# Varying a minibinder against a CarD family transcriptional regulator

The target was a CarD family transcriptional regulator: MFKAGDRVVYPMQGIGIVQNIEEKIFSGQKKQYCIIKMLKNNMEIMIPTDRVLTSNLRMISDTSTLENILANVHDKSSSEDEEITSKQRYQLNMDKIKSGSLQDSAEVVYDLTLINKQKALNSSEKQMLNTARKFLIDEITLIKDITESEANAFLKATIN

The starting binder was: SAADFYSSKEEIKEELKRELSEEALVSEFIEVVDLRIENGIPIMIVHIKDQEGIYFQVNITVREENGKPVERFVLSPYDPPQ

Predicted structure:
Amino acid sequence: MFKAGDRVVYPMQGIGIVQNIEEKIFSGQKKQYCIIKMLKNNMEIMIPTDRVLTSNLRMISDTSTLENILANVHDKSSSEDEEITSKQRYQLNMDKIKSGSLQDSAEVVYDLTLINKQKALNSSEKQMLNTARKFLIDEITLIKDITESEANAFLKATIN
Amino acid sequence: SAADFYSSKEEIKEELKRELSEEALVSEFIEVVDLRIENGIPIMIVHIKDQEGIYFQVNITVREENGKPVERFVLSPYDPPQ
Repeated sequence: MFKAGDRVVYPMQGIGIVQNIEEKIFSGQKKQYCIIKMLKNNMEIMIPTDRVLTSNLRMISDTSTLENILANVHDKSSSEDEEITSKQRYQLNMDKIKSGSLQDSAEVVYDLTLINKQKALNSSEKQMLNTARKFLIDEITLIKDITESEANAFLKATIN
Repeated sequence: SAADFYSSKEEIKEELKRELSEEALVSEFIEVVDLRIENGIPIMIVHIKDQEGIYFQVNITVREENGKPVERFVLSPYDPPQ
């Protein structure tokens, strides 16, 4: 169960901090809400604690998990699956980003970076890469307690 | 007056739709549920659907921070009628 101060990732919204667990009366019943302040925008998300299981909300990863994911991302890449169409690949990558998984986001960044070296990405693919990079860089800043610029440099050095 | 503030309600609704549709979390802008002024404070409530299929009520408030208005978004899940 999450608690105040926990550093979390909300899928498609990015990094946030649990501000409080509050009790509210809704339809005559007491319900607990997890209140999350997003760090990169002006959003505050209230999610009932009984609905946390239907959300992909998670704690940020630790340093060893991050480094292991990045060290092995080329072995788990789906860009080597030449049997799928561009439309299928786009949908697969979109599903990975929506999952909120650090592993999945790293795979999208790796795959699209590799493709872009051989052939310029279209506008949708560029947006997807930028979105996945943003989520990944933002989480790295929290994991390593470093600046966005330093996290970007770290990611570039690791995914070559 | 409140009427003067809402003289461009349709423009405000379109701006809210545009703003929220640009958010990565939002898969669908559903509707503006409430748009009015209460005691000089704008009240803006919107319904959206996120990328996981969860319906959210978005309460949009305006706060003054360092002398400037800043929008704040509070998202609360709700169950849509079937």

Every structure and outcome here was computed, so the rankings reflect predicted interface quality and rest on no experiment.

## The binder's fourth strand and first helix

We began with Val74Gly/Asp79Asn. The binder's Val74, on its fourth strand, rested against target Met46, while its loop residue Asp79 grazed target Arg51. This variant was predicted to bind worse, and it could not be placed reliably on the target. Glycine may have removed packing and loosened the strand, although the two substitutions were not separated.

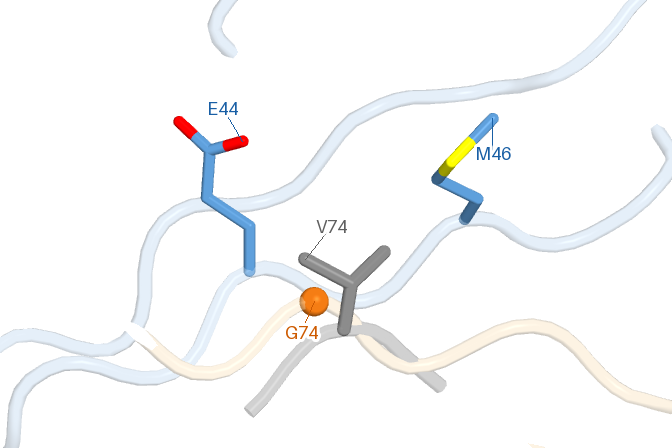
Val74Gly is shown near target Glu44 and Met46, with the old side chain gray, the new one orange and target residues blue. The close-ups each come from a single predicted structure, whose polar contacts are dashed; the discussion ignores those that don't recur across predictions.

Next came Ala24Met, in the first helix, where alanine brushed target Met12. The ranking hardly moved. Methionine lay against target Gln13 and Met43, and binder Glu23 gained a backbone hydrogen bond to target Asn41. However, binder Leu25 lost its packing on Gln13, so the changes perhaps cancelled.

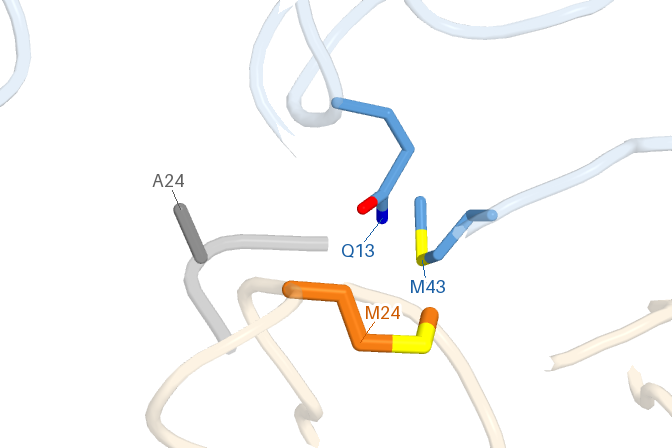
Ala24Met is shown with target Gln13 and Met43, the old binder laid onto the new pose.

Ala24Ser/Tyr78Phe changed the same alanine, along with a loop tyrosine that had no lasting partner. The modelled interaction stayed about as strong. Serine hydrogen-bonded to the backbone of target Met12, and phenylalanine met target Phe26, apparently to little net benefit.

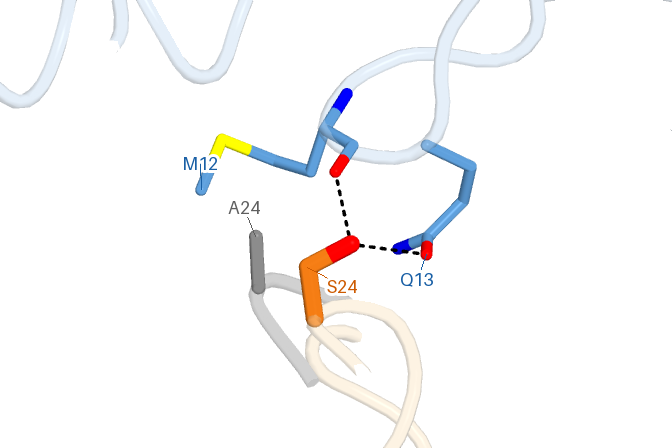
Ala24Ser appears beside target Met12 and Gln13.

## The strands facing target Ile45

Phe56Tyr/Pro77Arg altered a third-strand ring that sat on target Ile45 and a fourth-strand proline nestled against target Ile47 and Pro48. The result was a predicted loss, with no dependable binding arrangement. A long, charged arginine plausibly suited that nonpolar patch poorly, but either substitution could have contributed.

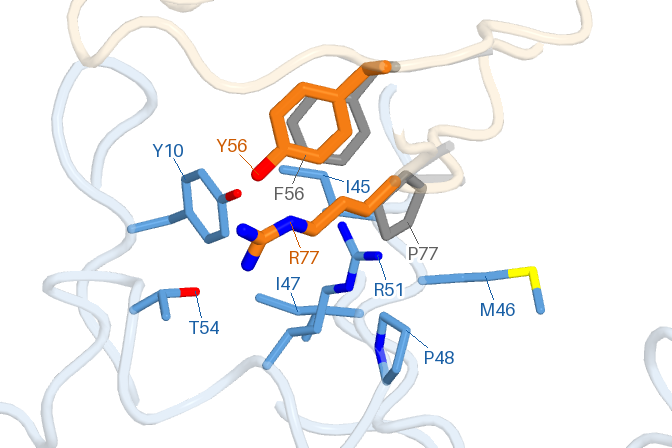
Phe56Tyr/Pro77Arg is laid onto the earlier pose, near target Tyr10, Ile45, Ile47 and Pro48.

Then we came to Leu75Thr/Tyr78Ile. Binder Tyr78 had no steady contact, whereas Leu75 did two jobs: its side chain covered target Met43 and Ile45, and its backbone hydrogen-bonded to those of target Glu44 and Met46. The variant underperformed in silico, and its placement was uncertain. Smaller, more polar threonine probably covered that surface less well.

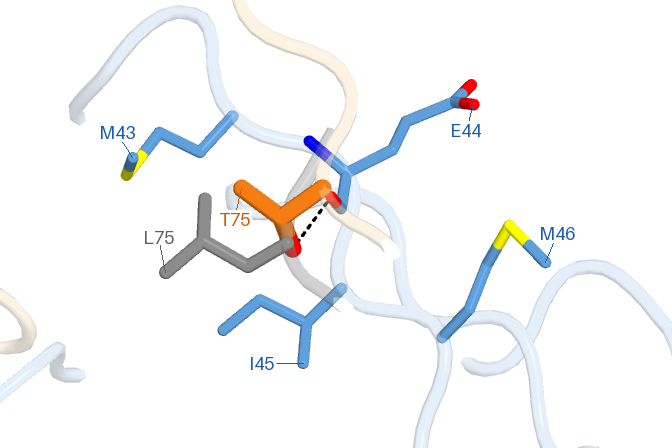
Leu75Thr is shown against the target strand from Met43 to Met46.

Leu75Val/Ser76Gln replaced that leucine again, together with a serine in slight contact with target Met46. It ranked worse, without a trustworthy pose, leaving the starting design as the current lead. Since valine is nonpolar, the site may have needed leucine's reach and shape too, though glutamine's part remained unknown.

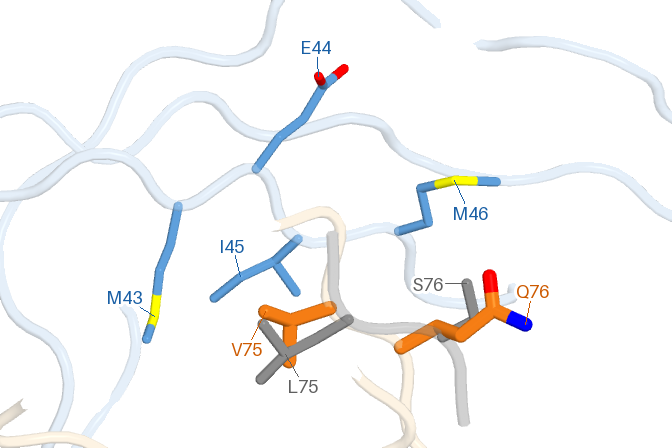
Leu75Val/Ser76Gln is drawn with target Met43, Glu44, Ile45 and Met46.

Ile54Lys/Phe56Tyr lay in the third strand, where isoleucine had no regular target partner and phenylalanine leaned on target Ile45. This pair was predicted to bind far better and became the current lead. The new tyrosine hydrogen-bonded to target Tyr10, while the lysine made no steady contact. Binder Glu52 now met target Lys98, and binder Phe73 lost its backbone bond to target Asn42.

A more polar surface may have suited this region, but neither substitution could claim the credit alone. With tyrosine tolerated here, Pro77Arg became the likelier cause of the earlier loss.

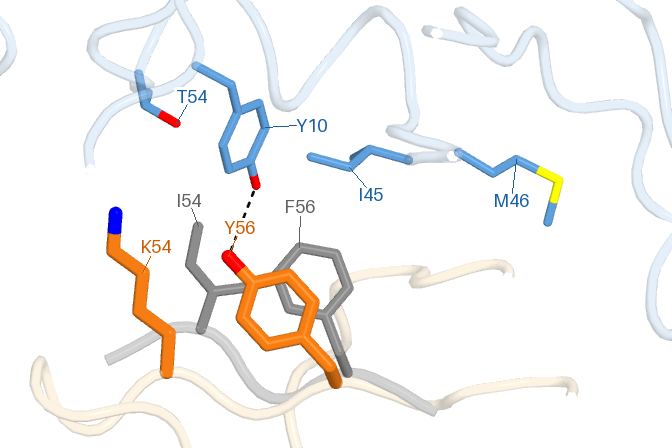
Ile54Lys/Phe56Tyr appears with target Tyr10, Ile45, Met46 and Thr54.

## Around target Asn42 and Met43

Glu23Phe put an aromatic ring in the first helix, where glutamate had rested on target Met43. The modelled interaction got weaker. Phenylalanine reached target Gln13, Met43 and Ile45, but the binder sat differently, suggesting that the bulky ring disturbed the wider fit.

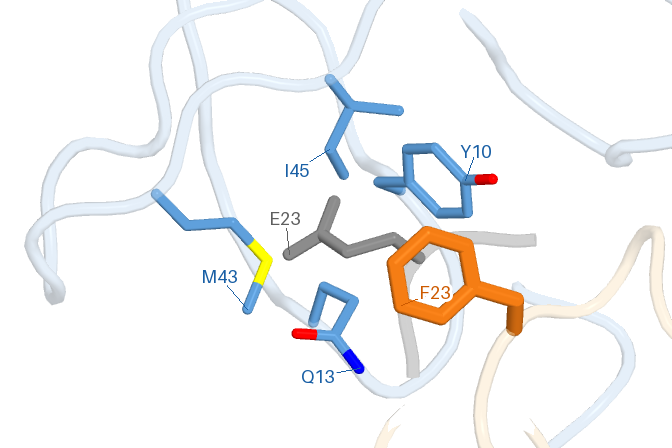
Glu23Phe is shown with target Gln13, Met43 and Ile45, the old binder laid onto the new pose.

Glu71Thr/Asp79Gln replaced two acidic residues. In the current lead, Glu71 made a backbone hydrogen bond to target Asn42, and Asp79 formed a salt bridge with target Arg51. A predicted loss followed. Threonine only skimmed Asn42 and glutamine found no stable partner, although binder Phe73 regained its backbone bond to Asn42. Losing the charge pair was one plausible cause.

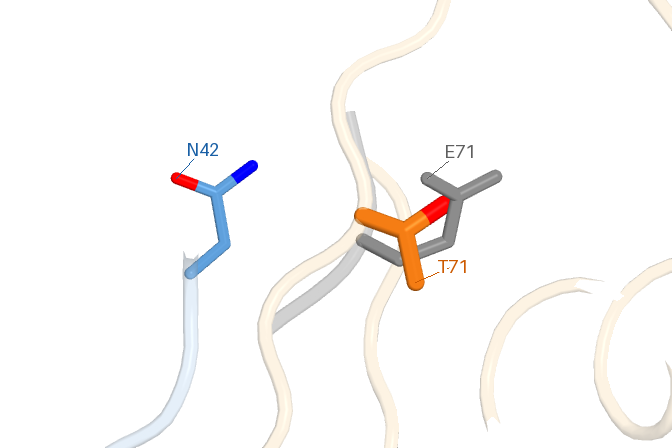
Glu71Thr is drawn beside target Asn42.

Glu23Ala/Glu52Ala shortened two glutamates, which lay against target Met43 and Lys98, respectively. It outperformed the current lead in silico, and both substitutions were carried forward. Ala23 kept the Met43 contact and added a backbone hydrogen bond to target Asn41, while Ala52 touched target Met12 as well as Lys98. Binder Phe73 traded packing on target Asn42 for a backbone bond to it. Small, uncharged side chains may have let the surfaces settle together.

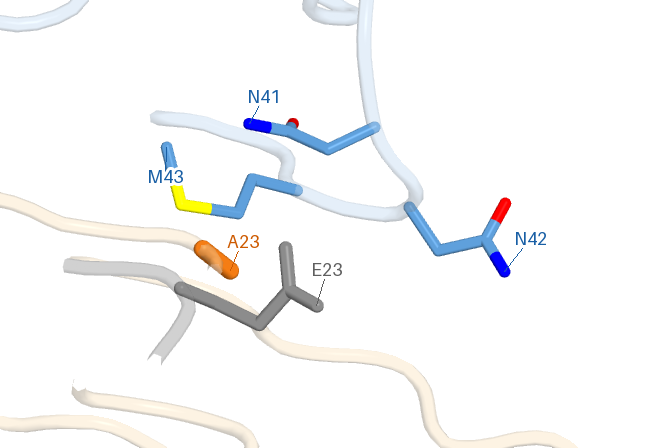
Glu23Ala appears with target Asn41, Asn42 and Met43.

## Beside target Met46 and Tyr10

Ser76Ile came alone, at the serine that grazed target Met46. It ranked better and became the current lead. Isoleucine made equally slight contact there, but neighboring binder Pro77 gained packing on target Pro48. Beta-branched residues favor strands, so isoleucine perhaps helped by steadying the backbone.

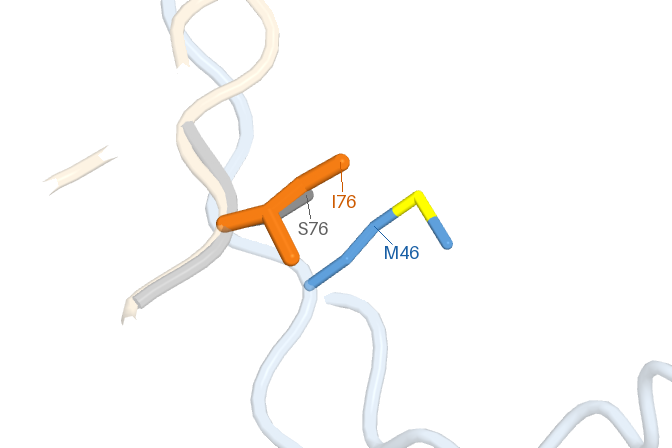
Ser76Ile is shown next to target Met46.

Tyr56Phe/Tyr78Trp exchanged two rings. Binder Tyr56 both packed against and hydrogen-bonded to target Tyr10, while binder Tyr78 just reached target Arg51. Predicted binding was essentially unchanged. Phenylalanine kept the packing without the hydrogen bond, and tryptophan remained at the fringe, where extra size apparently offered little.

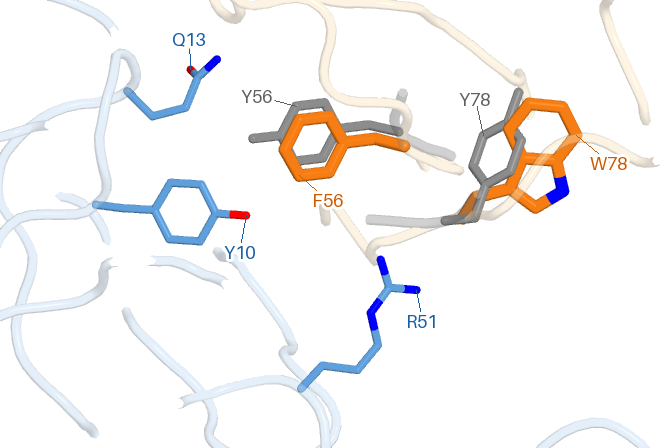
Tyr56Phe/Tyr78Trp is drawn with target Tyr10, Gln13 and Arg51.

What about Tyr56Phe by itself, removing the hydroxyl from the ring beside target Tyr10? It ranked about level, so tyrosine stayed. The ring still lay on Tyr10, and binder Ala23 gained a backbone hydrogen bond to target Lys40. The hydroxyl thus looked dispensable in this background, hinting that Ile54Lys had mattered in the large predicted gain, though its contacts then had not explained how.

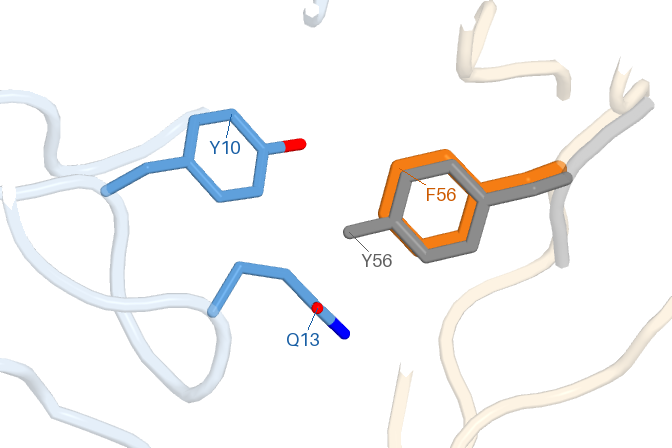
Tyr56Phe appears near target Tyr10 and Gln13.

## Along the paired strands

Arg72Lys/Leu75Ile made two conservative exchanges. Arginine had formed a salt bridge with target Glu44, and leucine had covered target Met43 and Ile45. The variant was predicted to bind worse. Lysine only brushed target Asn42 and Glu44, whereas isoleucine preserved leucine's packing partners and backbone bonds. Binder Ala24, Leu25 and Pro77 gained contacts with target Met43, Phe135 and Arg51, respectively. The missing salt bridge was a likely cause, though isoleucine's shape could also have mattered.

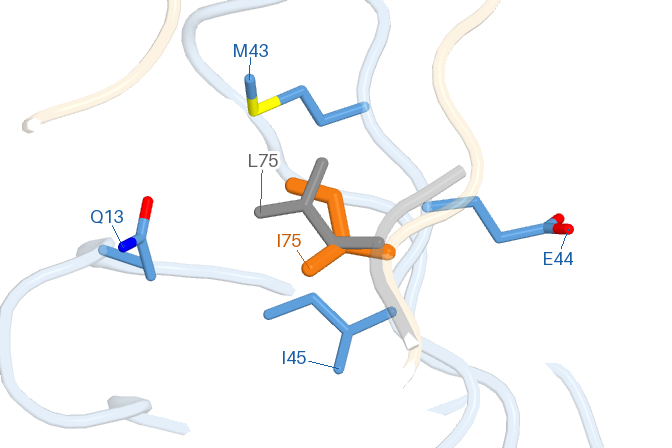
Leu75Ile is shown with target Gln13, Met43, Glu44 and Ile45.

Tyr56Phe/Glu71Pro changed the ring beside target Tyr10 and the glutamate with a backbone bond to target Asn42. There was no clear predicted gain or loss. Ring packing and the Asn42 bond both survived, suggesting that binder position 71 did not need its charge. That pointed toward Asp79 in the earlier loss with Glu71Thr/Asp79Gln.

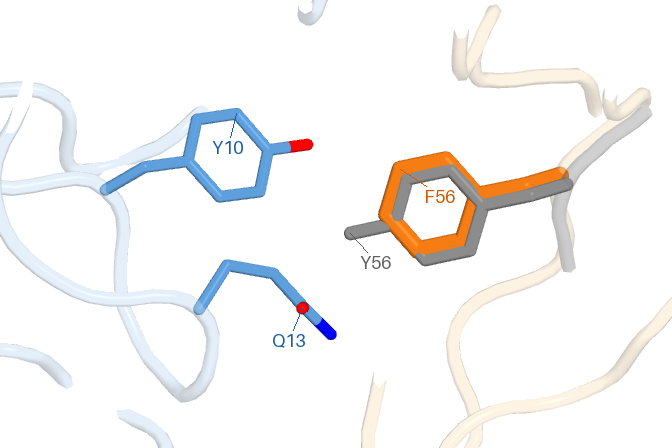
Tyr56Phe is drawn beside target Tyr10 and Gln13.

In Gln51Lys/Pro77Ala, the old glutamine had lightly touched target Met12 and Gln127, and the proline had rested on target Ile47 and Pro48. The modelled interaction held roughly steady. Lysine made only glancing contacts, now including target Lys98, while alanine exchanged proline's packing for a backbone bond with target Met46. Binder Lys54 bonded to the backbone of target Ser55, and binder Gln57 and Ile76 met target Phe26. These additions may have offset the lost packing.

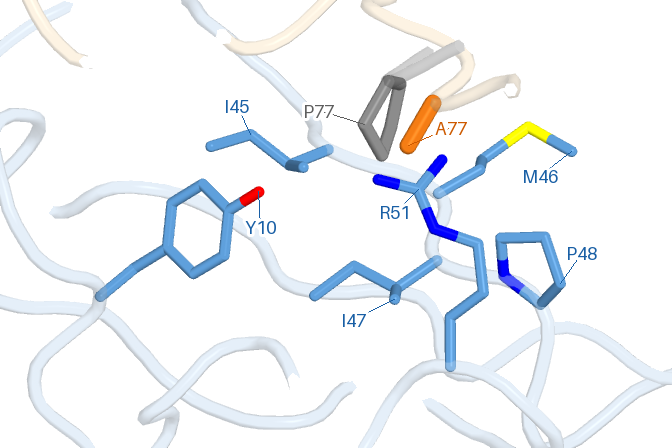
Pro77Ala appears with target Met46, Ile47 and Pro48.

Val70Phe/Tyr78Asp altered residues in marginal contact with target Asn42 and Arg51, respectively. It ranked about the same and was not kept. Phenylalanine settled against Asn42, but aspartate formed no salt bridge with Arg51, perhaps because it sat too far toward the rim.

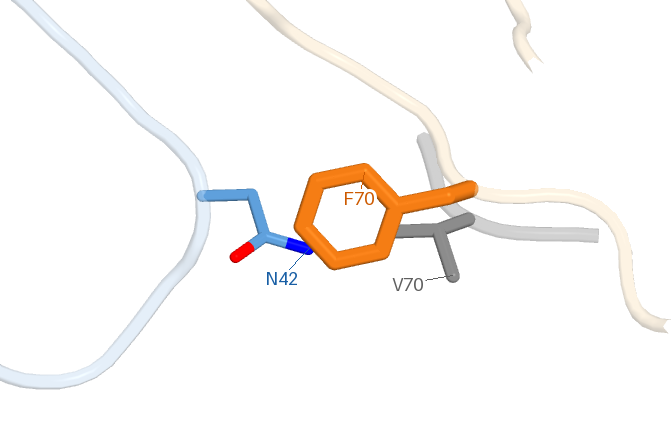
Val70Phe is shown beside target Asn42.

## The whole interface

The best design carried Glu23Ala/Glu52Ala/Ile54Lys/Phe56Tyr/Ser76Ile. It was predicted to bind far better than the start, with a confidently modelled interface.

Its sequence was: SAADFYSSKEEIKEELKRELSEAALVSEFIEVVDLRIENGIPIMIVHIKDQAGKYYQVNITVREENGKPVERFVLIPYDPPQ

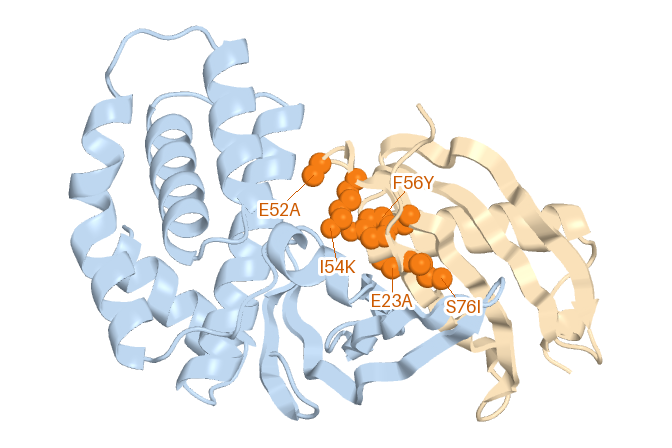
The final complex shows the target in pale blue, the binder in pale orange and side chains changed from the start as orange spheres.

So what did this target want? The predictions favored a binder strand paired with target residues 42 to 46 through the backbones of Phe73 and Leu75. Those two side chains, with binder Val74, covered target Met43, Ile45 and Met46. Binder Arg72 and Asp79 supplied opposite charges for target Glu44 and Arg51.

Around that strand, the predictions favored alanines at binder positions 23 and 52, and Lys54 with an aromatic ring at 56, both of which met target Tyr10 in the final model. Within it, they preferred isoleucine to serine at 76 and accepted proline or alanine at 77, while positions 24, 70 and 78 tolerated change.

They argued against a bulky ring at binder position 23. On the less certain evidence of paired substitutions, they also disfavored glycine at 74, arginine at 77, replacing Leu75 and giving up either salt bridge.